# Side-chain edits in a minibinder against the YcgL domain protein Sama_1929

A methionine lies at the middle of the binding site on Sama_1929, a YcgL domain-containing protein from Shewanella amazonensis. It belongs to an unbroken run of hydrophobic strand residues, with lysines and arginines around the edges of the site.

Target sequence: MICAVYKSSRKQETYLFVPKRDDFSQVPEPLLQMFGTPLLVMLLPLDRKEKLGIADIDKVRSELAQKGYYLQLPPPKDNLLTQHRRDLGIED

Starting minibinder, 91 residues: SNLDNLSIKELKIEIEKALEEAKRILKKKSSKYDGASFEVEIEGDENVSIKIFLGSRLVPIMSVEKRFAKYGAGFKDAIEDTKEVVIMDLQ

Predicted complex (target, then binder):
Amino acid sequence: MICAVYKSSRKQETYLFVPKRDDFSQVPEPLLQMFGTPLLVMLLPLDRKEKLGIADIDKVRSELAQKGYYLQLPPPKDNLLTQHRRDLGIED
Amino acid sequence: SNLDNLSIKELKIEIEKALEEAKRILKKKSSKYDGASFEVEIEGDENVSIKIFLGSRLVPIMSVEKRFAKYGAGFKDAIEDTKEVVIMDLQ
Repeated sequence: MICAVYKSSRKQETYLFVPKRDDFSQVPEPLLQMFGTPLLVMLLPLDRKEKLGIADIDKVRSELAQKGYYLQLPPPKDNLLTQHRRDLGIED
Repeated sequence: SNLDNLSIKELKIEIEKALEEAKRILKKKSSKYDGASFEVEIEGDENVSIKIFLGSRLVPIMSVEKRFAKYGAGFKDAIEDTKEVVIMDLQ
């Protein structure tokens, strides 16, 4: 499986993975509106990879299979911002 | 590896090397790939754009964004992934 990775035109360092290039039919419309025009940033041979740099590849595969997309926030090198948001209850 | 931190120009060069390897692999499989060629261009500060020609056929444009290649996949893996995708997509 070759998956396609797109960058958001509206949200910095926000990436959307889909299992087929140019196919956003499984992505919720509100997400696409927030995401803006998708900009192709890479194609990945996901069935041949053992890991991704900033994402859990098993989670990516699972969500692509179950939902038809995977939304990736930018990789915090430290988890301080992500931990802070979780501590404040802003995002689950 | 020594591919841990690449400029956009260096990334373009490494992608070009990977595409030439892909072309060699495909040509060994069939003479129909003898006409394969690539145009590789830097777009802005962060993107390497790849056009693939097989005879008169243009395969849809590929892109490699430097930031995602560095932090998402790692440069070495991103370059290898690009090669593997080309080999898979043209067959």

All structures here are computed, and the effect of each edit is inferred from those predictions rather than measured.

In the starting design, the binder's fourth strand runs beside target Leu40 to Leu43. Its second helix reaches the target's Val5, Tyr15 and Phe17, while its third covers Ile2 and Pro45 and forms salt bridges with Arg48 and Lys49. Both helices touch the target's central methionine, Met42. Each variant is made from, and compared with, the best design so far, called the parent sequence.

## M62Y and S63F

With M62Y and S63F together in the binder's fourth strand, computed binding goes up. Tyr62 rests against target Leu43, as the methionine did. Phe63 keeps the contact with target Leu40 but gives up the serine's hydrogen bond to that residue's backbone. Aromatic residues suit strands and may cover these leucines more fully, though neither edit can be credited separately. Both enter the parent sequence.

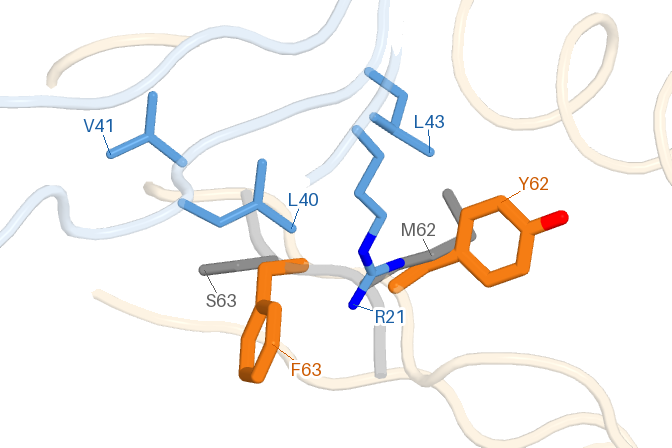
M62Y and S63F, with old side chains in gray, new ones in orange, and target Arg21, Leu40, Val41 and Leu43 in blue. Here and below, any dashes link polar atoms that lie close in one sampled model; the text goes by what most predictions agree on, which may be fewer bonds.

## M88W

M88W sends computed binding sharply down. In the parent sequence, Met88 of the third helix lies against target Ile2 and Arg48. The variant has no reliable docked arrangement, so its contacts cannot be read. A rigid indole may be too bulky for a space that a flexible methionine fits.

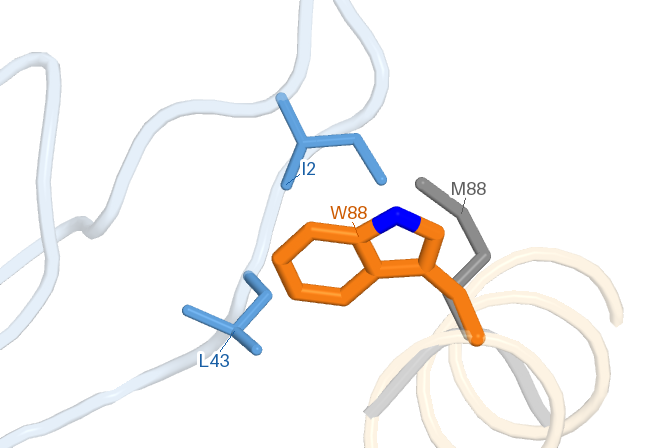
M88W near target Ile2 and Leu43, with the parent binder superimposed on the variant's pose.

## F68Y

Computed binding goes down with F68Y, in the second helix. Tyr68 touches the same target residues as the phenylalanine: Val5, Tyr15, Phe17, Val41, Met42 and Leu44. Binder Tyr71 even gains a hydrogen bond to target Glu13 and contact with Pro75. The contacts do not explain the loss, although a hydroxyl may be costly in such nonpolar surroundings.

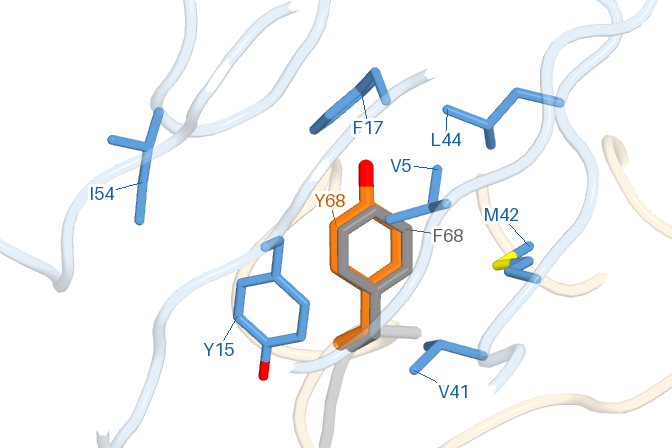
F68Y among target Val5, Tyr15, Phe17, Val41, Met42 and Leu44.

## F68V and V85I

Pairing F68V with V85I takes computed binding far down, and the binder's placement becomes uncertain. Valine probably cannot span the broad patch that binder Phe68 covers. On the third helix, isoleucine may crowd the spot where Val85 meets target Ile2, Leu43, Leu44 and Pro45. Either edit could be responsible.

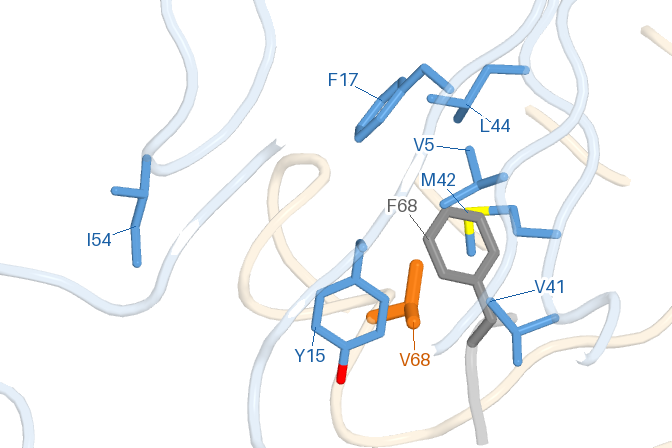
F68V with target Val5, Tyr15, Phe17, Val41 and Met42.

## E65M and F68W

Under E65M and F68W, computed binding goes down. On the fourth strand, Met65 retains the backbone hydrogen bond with target Val41 and still touches Lys7, but cannot form the glutamate's salt bridge to it. Binder Trp68 loses target Phe17 while keeping the ring's other partners, and binder Tyr71 picks up target Glu13. The missing charge, the larger ring or both could account for the decline.

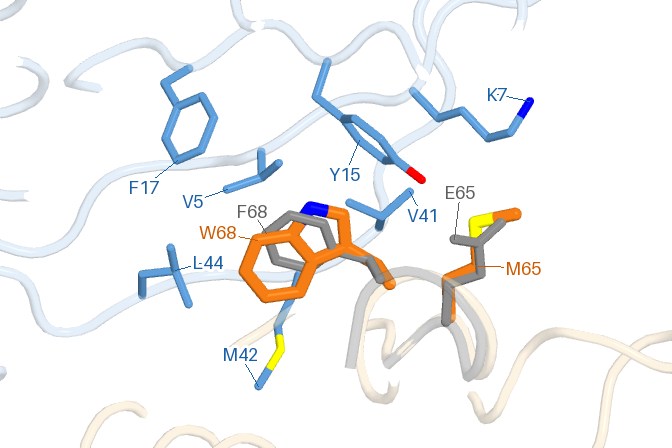
E65M and F68W beside target Lys7, Tyr15, Phe17, Val41 and Met42.

## G72H and M88E

G72H with M88E brings computed binding down steeply, leaving no dependable model of the complex. In the parent sequence, Gly72 of the second helix makes backbone hydrogen bonds with the target loop at Gly53 and Ile54. Histidine might disturb that close approach. Glutamate at binder position 88 could in principle pair with target Arg48, but would also put a charge beside the nonpolar Ile2.

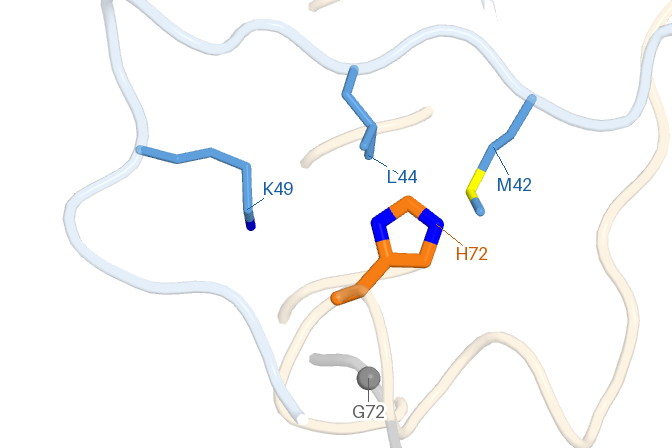
G72H with target Met42, Leu44 and Lys49, the parent binder overlaid on the variant's pose.

## P60Q

Computed binding goes a long way down with P60Q. Binder Pro60, in the loop before the fourth strand, only grazes target Arg21, and the variant cannot be placed with confidence. So slight a contact explains little, but proline's restricted backbone may help position the strand that follows.

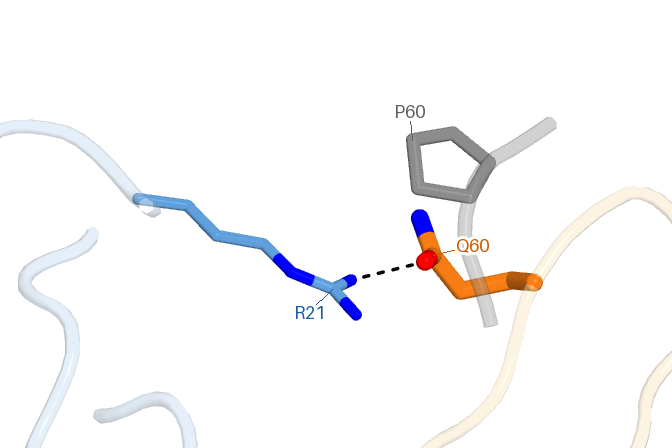
P60Q next to target Arg21.

## Y71N and M88F

Together, Y71N and M88F drive computed binding far down, with no trustworthy pose to inspect. Binder Tyr71 makes only marginal contact with target Gly53 and Ile54 in the parent sequence, whereas Met88 is seated against target Ile2 and Arg48. A poorly fitting ring at position 88 would agree with M88W, but asparagine could also weaken the second helix.

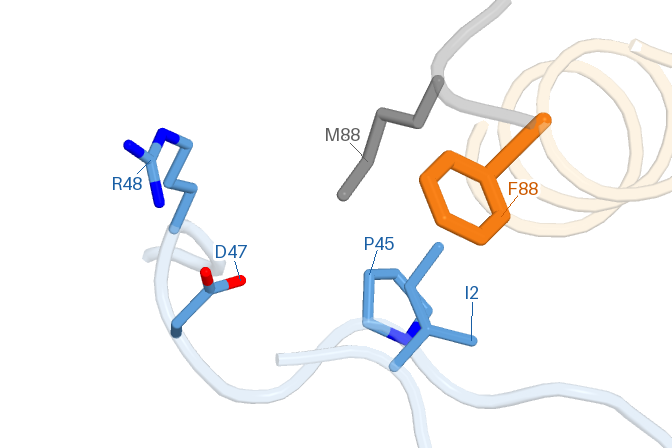
M88F with target Ile2, Pro45, Asp47 and Arg48.

## I52V

With I52V, computed binding probably goes down. Neither side chain at this second-strand position makes lasting contact with the target. Elsewhere, binder Phe68 and Val85 both lose target Leu44, and binder Arg67 gains target Glu13. Binder Asp77 forms a salt bridge with target Lys51 but also approaches the like-charged Asp92. Any effect is presumably indirect, perhaps through the binder's own packing.

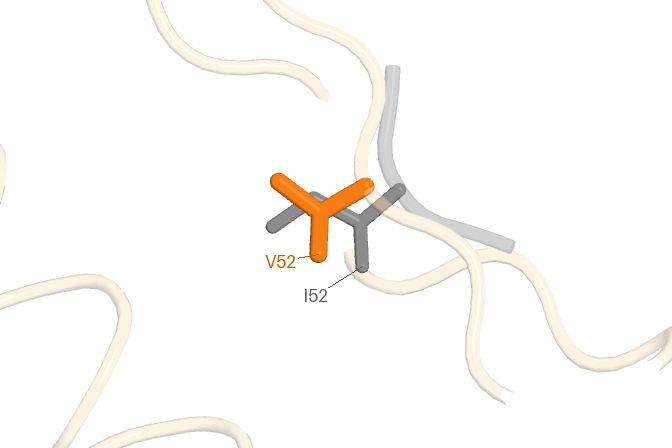
I52V, with no target residue near enough to draw.

## G72Y

G72Y moves computed binding down. The new ring lies against target Tyr15, Ile54 and Gln72, and binder Arg67 gains a hydrogen bond to the backbone of target Glu91. The glycine's backbone bond with target Gly53 survives, while the one with Ile54 is lost. The added contacts may not repay the cost of fitting a large ring beside this loop.

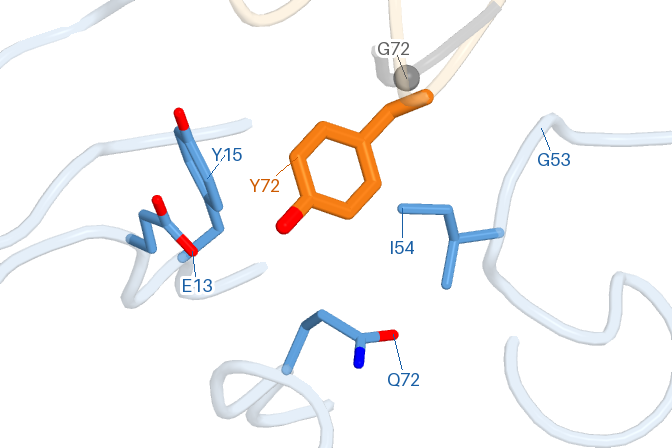
G72Y among target Glu13, Tyr15, Gly53, Ile54 and Gln72.

## Y62F and A78K

For Y62F combined with A78K, computed binding goes down heavily and the docking is unresolved. Phenylalanine should be able to preserve binder Tyr62's contact with target Leu43. The likelier cause, though not isolated, is on the third helix, where a long, charged lysine replaces the small alanine resting on target Met42.

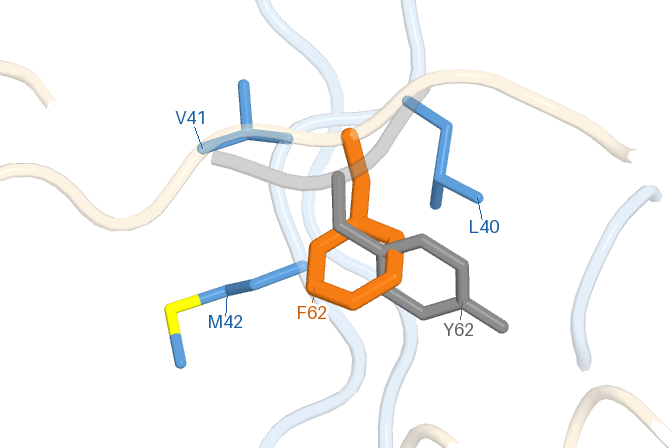
Y62F near target Leu40, Val41 and Met42, with the parent binder fitted onto the variant's pose.

## D77Y

D77Y pushes computed binding far down. Asp77, on the binder's third helix, only brushes target Lys49 in the parent sequence, and the variant yields no reliable contacts. The cause is unclear, although an acid may be useful near this lysine-bearing target loop even without a steady salt bridge.

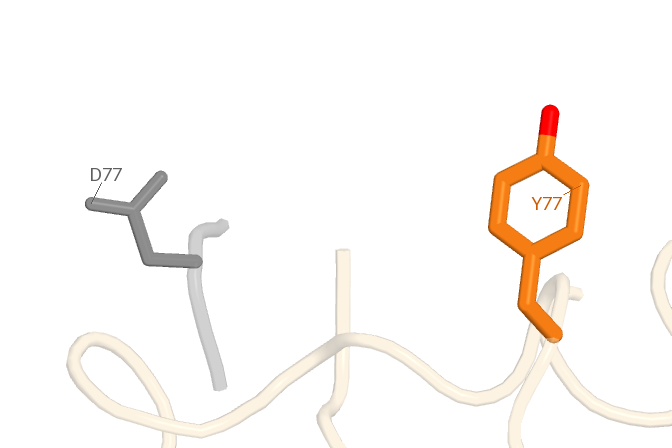
D77Y, with the parent binder overlaid on the variant's pose and no target residue within drawing range.

## E65Y and F68S

When E65Y and F68S are made together, computed binding goes sharply down and no convincing complex emerges. One edit removes the charge that pairs with target Lys7. The other leaves a small polar residue facing the hydrophobic patch around target Val5, Val41 and Met42. Both losses plausibly contribute.

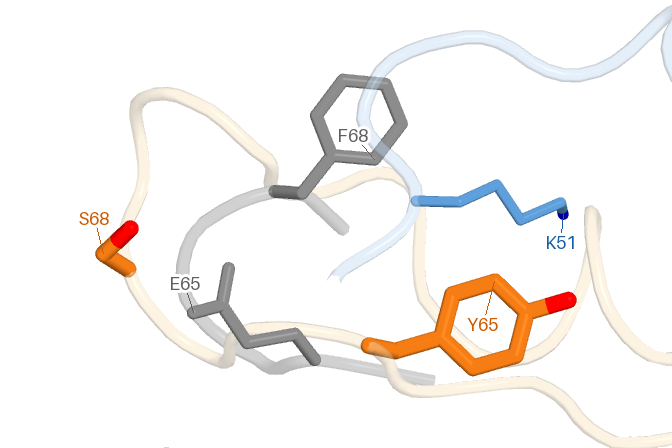
E65Y and F68S with target Lys51, the parent binder superimposed on the variant's pose.

## D89Y

Computed binding goes down by a wide margin with D89Y, and the binder's position is left in doubt. Asp89 of the third helix has only a glancing contact with target Ile2, which does not explain so large a change. The aspartate may matter for the end of the helix or for overall charge.

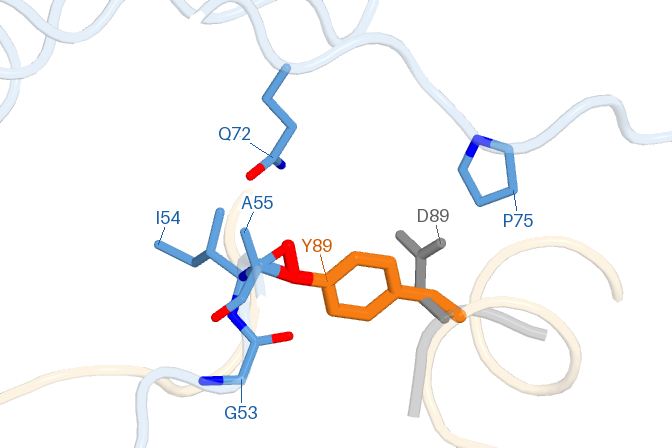
D89Y with target Gly53, Ile54, Ala55, Gln72 and Pro75, the parent binder aligned to the variant's pose.

## F53Y and E65S

F53Y plus E65S probably takes computed binding down. Binder position 53, on the second strand, has no consistent target contact before or after. Ser65 keeps the packing and backbone hydrogen bond with target Val41 but loses Lys7 altogether. Binder Tyr71 gains target Glu13 and Tyr15, and binder Asp81 gains target Leu44. The lost salt bridge is a reasonable suspect, but the two edits are not separated.

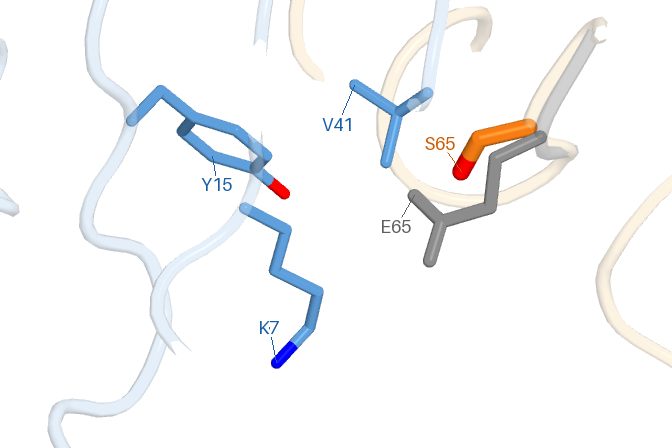
E65S beside target Lys7, Tyr15 and Val41.

## V85F and M88Y

With V85F and M88Y, computed binding goes far down, and the modelled arrangement is too uncertain to interpret. Binder Val85 and Met88 sit a helical turn apart and share target Ile2. Two rings here may hold the third helix away from the target's strands.

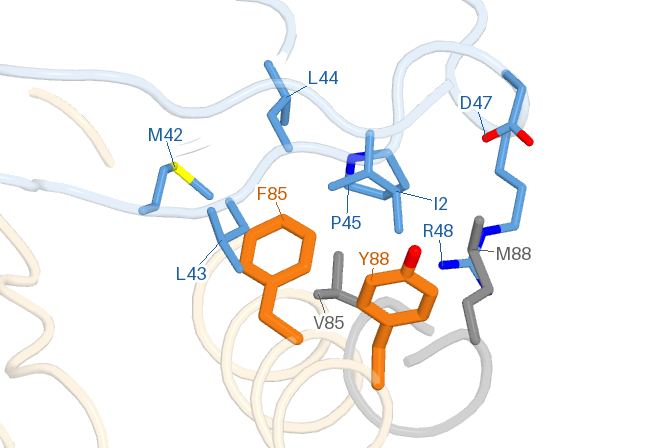
V85F and M88Y with target Ile2, Leu43, Leu44, Pro45 and Arg48.

## F68Y and A73L

Combining F68Y with A73L makes computed binding go up. Binder Ala73 scarcely reaches target Gly53, whereas Leu73 extends from the second helix onto target Met42 and Leu44. Binder Tyr68 keeps target Val5, Tyr15, Val41 and Met42 but leaves Phe17 and Leu44.

Because F68Y alone is unfavorable in the same parent sequence, the gain points to the leucine, probably through added hydrophobic burial. Whether Leu73 would do as well beside Phe68 is untested. Both edits are carried forward.

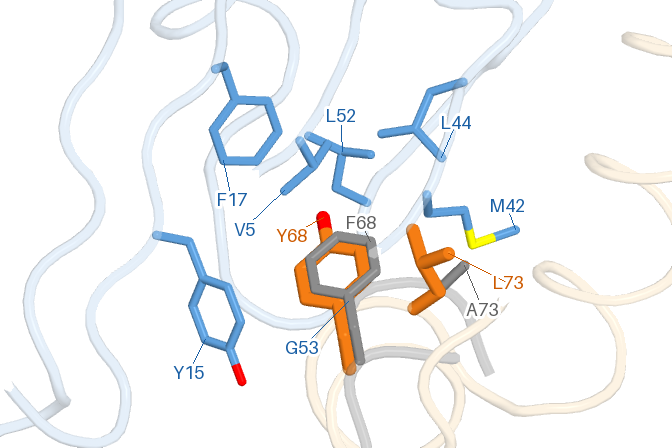
F68Y and A73L with target Val5, Tyr15, Phe17, Met42, Leu44 and Gly53.

## G72N

Computed binding goes up with G72N. Binder Asn72 keeps the backbone hydrogen bond with target Gly53, loses the one with Ile54, and adds a hydrogen bond to target Gln72. Binder Glu65 also regains packing against target Lys7.

Tyrosine at this position loses the same backbone bond, so that loss alone does not decide the outcome. A compact amide seems a better partner for the target's glutamine, although the two edits are made in different parent sequences. G72N is kept.

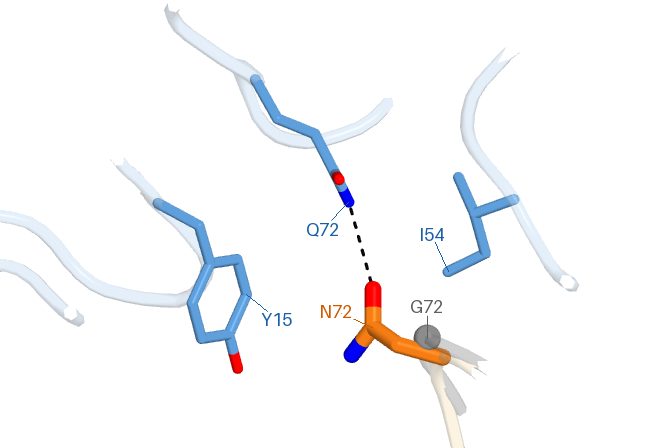
G72N beside target Tyr15, Ile54 and Gln72.

## I61S

I61S brings computed binding down. This binder loop residue makes a backbone hydrogen bond to target Arg21 with either side chain, so the contacts offer no explanation. Isoleucine may help support the loop's shape, and it stays in the parent sequence.

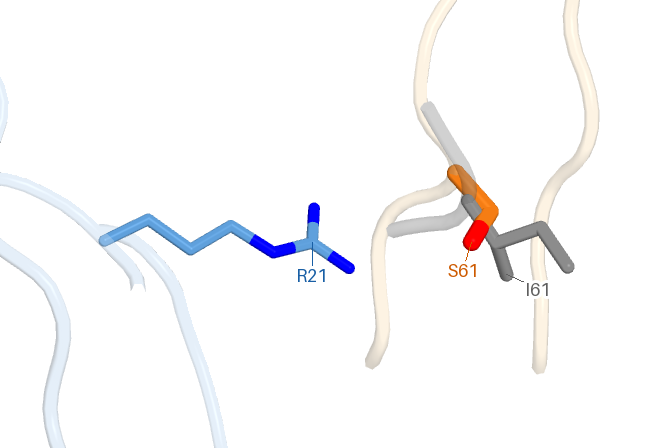
I61S next to target Arg21.

## The design with M62Y, S63F, F68Y, G72N and A73L

The best design of the series carries these five edits. Its computed binding is far above that of the starting design, and its interface is predicted with confidence.

Final sequence: SNLDNLSIKELKIEIEKALEEAKRILKKKSSKYDGASFEVEIEGDENVSIKIFLGSRLVPIYFVEKRYAKYNLGFKDAIEDTKEVVIMDLQ

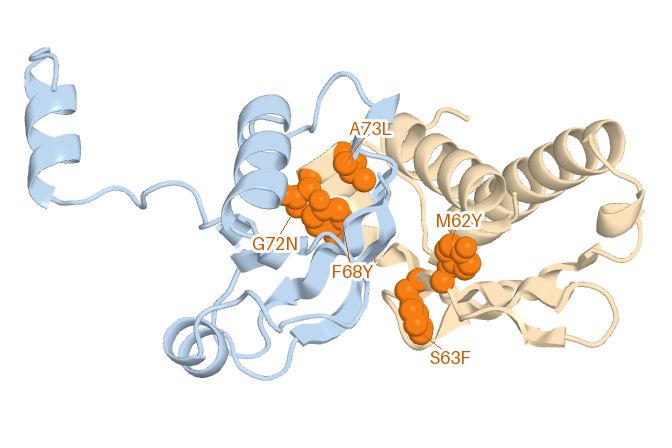
The whole final complex, with the target in pale blue, the binder in pale orange, and side chains that differ from the start as orange spheres.

## What this target wants from a binder

The predictions favor hydrophobic cover over target Met42 and its neighbors. The binder supplies it with a leucine at 73, a small alanine at 78 and a six-membered aromatic ring at 68, where tyrosine comes out ahead only alongside Leu73. On the fourth strand, aromatics at 62 and 63 are favored as a pair against target Leu43 and Leu40. Around target Ile2 and Pro45, the preferred binder side chains are the nonaromatic Val85 and Met88.

At the rim, the favored design uses matched polar groups. Binder Asn72 hydrogen-bonds to target Gln72, and binder Glu65, Asp77, Asp81 and Glu84 pair with target Lys7, Lys51, Lys49 and Arg48, respectively.

The predictions argue against tryptophan at binder position 88 and tyrosine at 72, 77 or 89. Evidence from paired edits, which is less direct, also discourages a small residue or tryptophan at 68, lysine at 78, extra bulk at 85 and removal of the acid at 65. Binder Pro60, Ile61 and probably Ile52 are worth keeping too, since computed binding appears to depend on them even though their side chains make little or no contact with the target.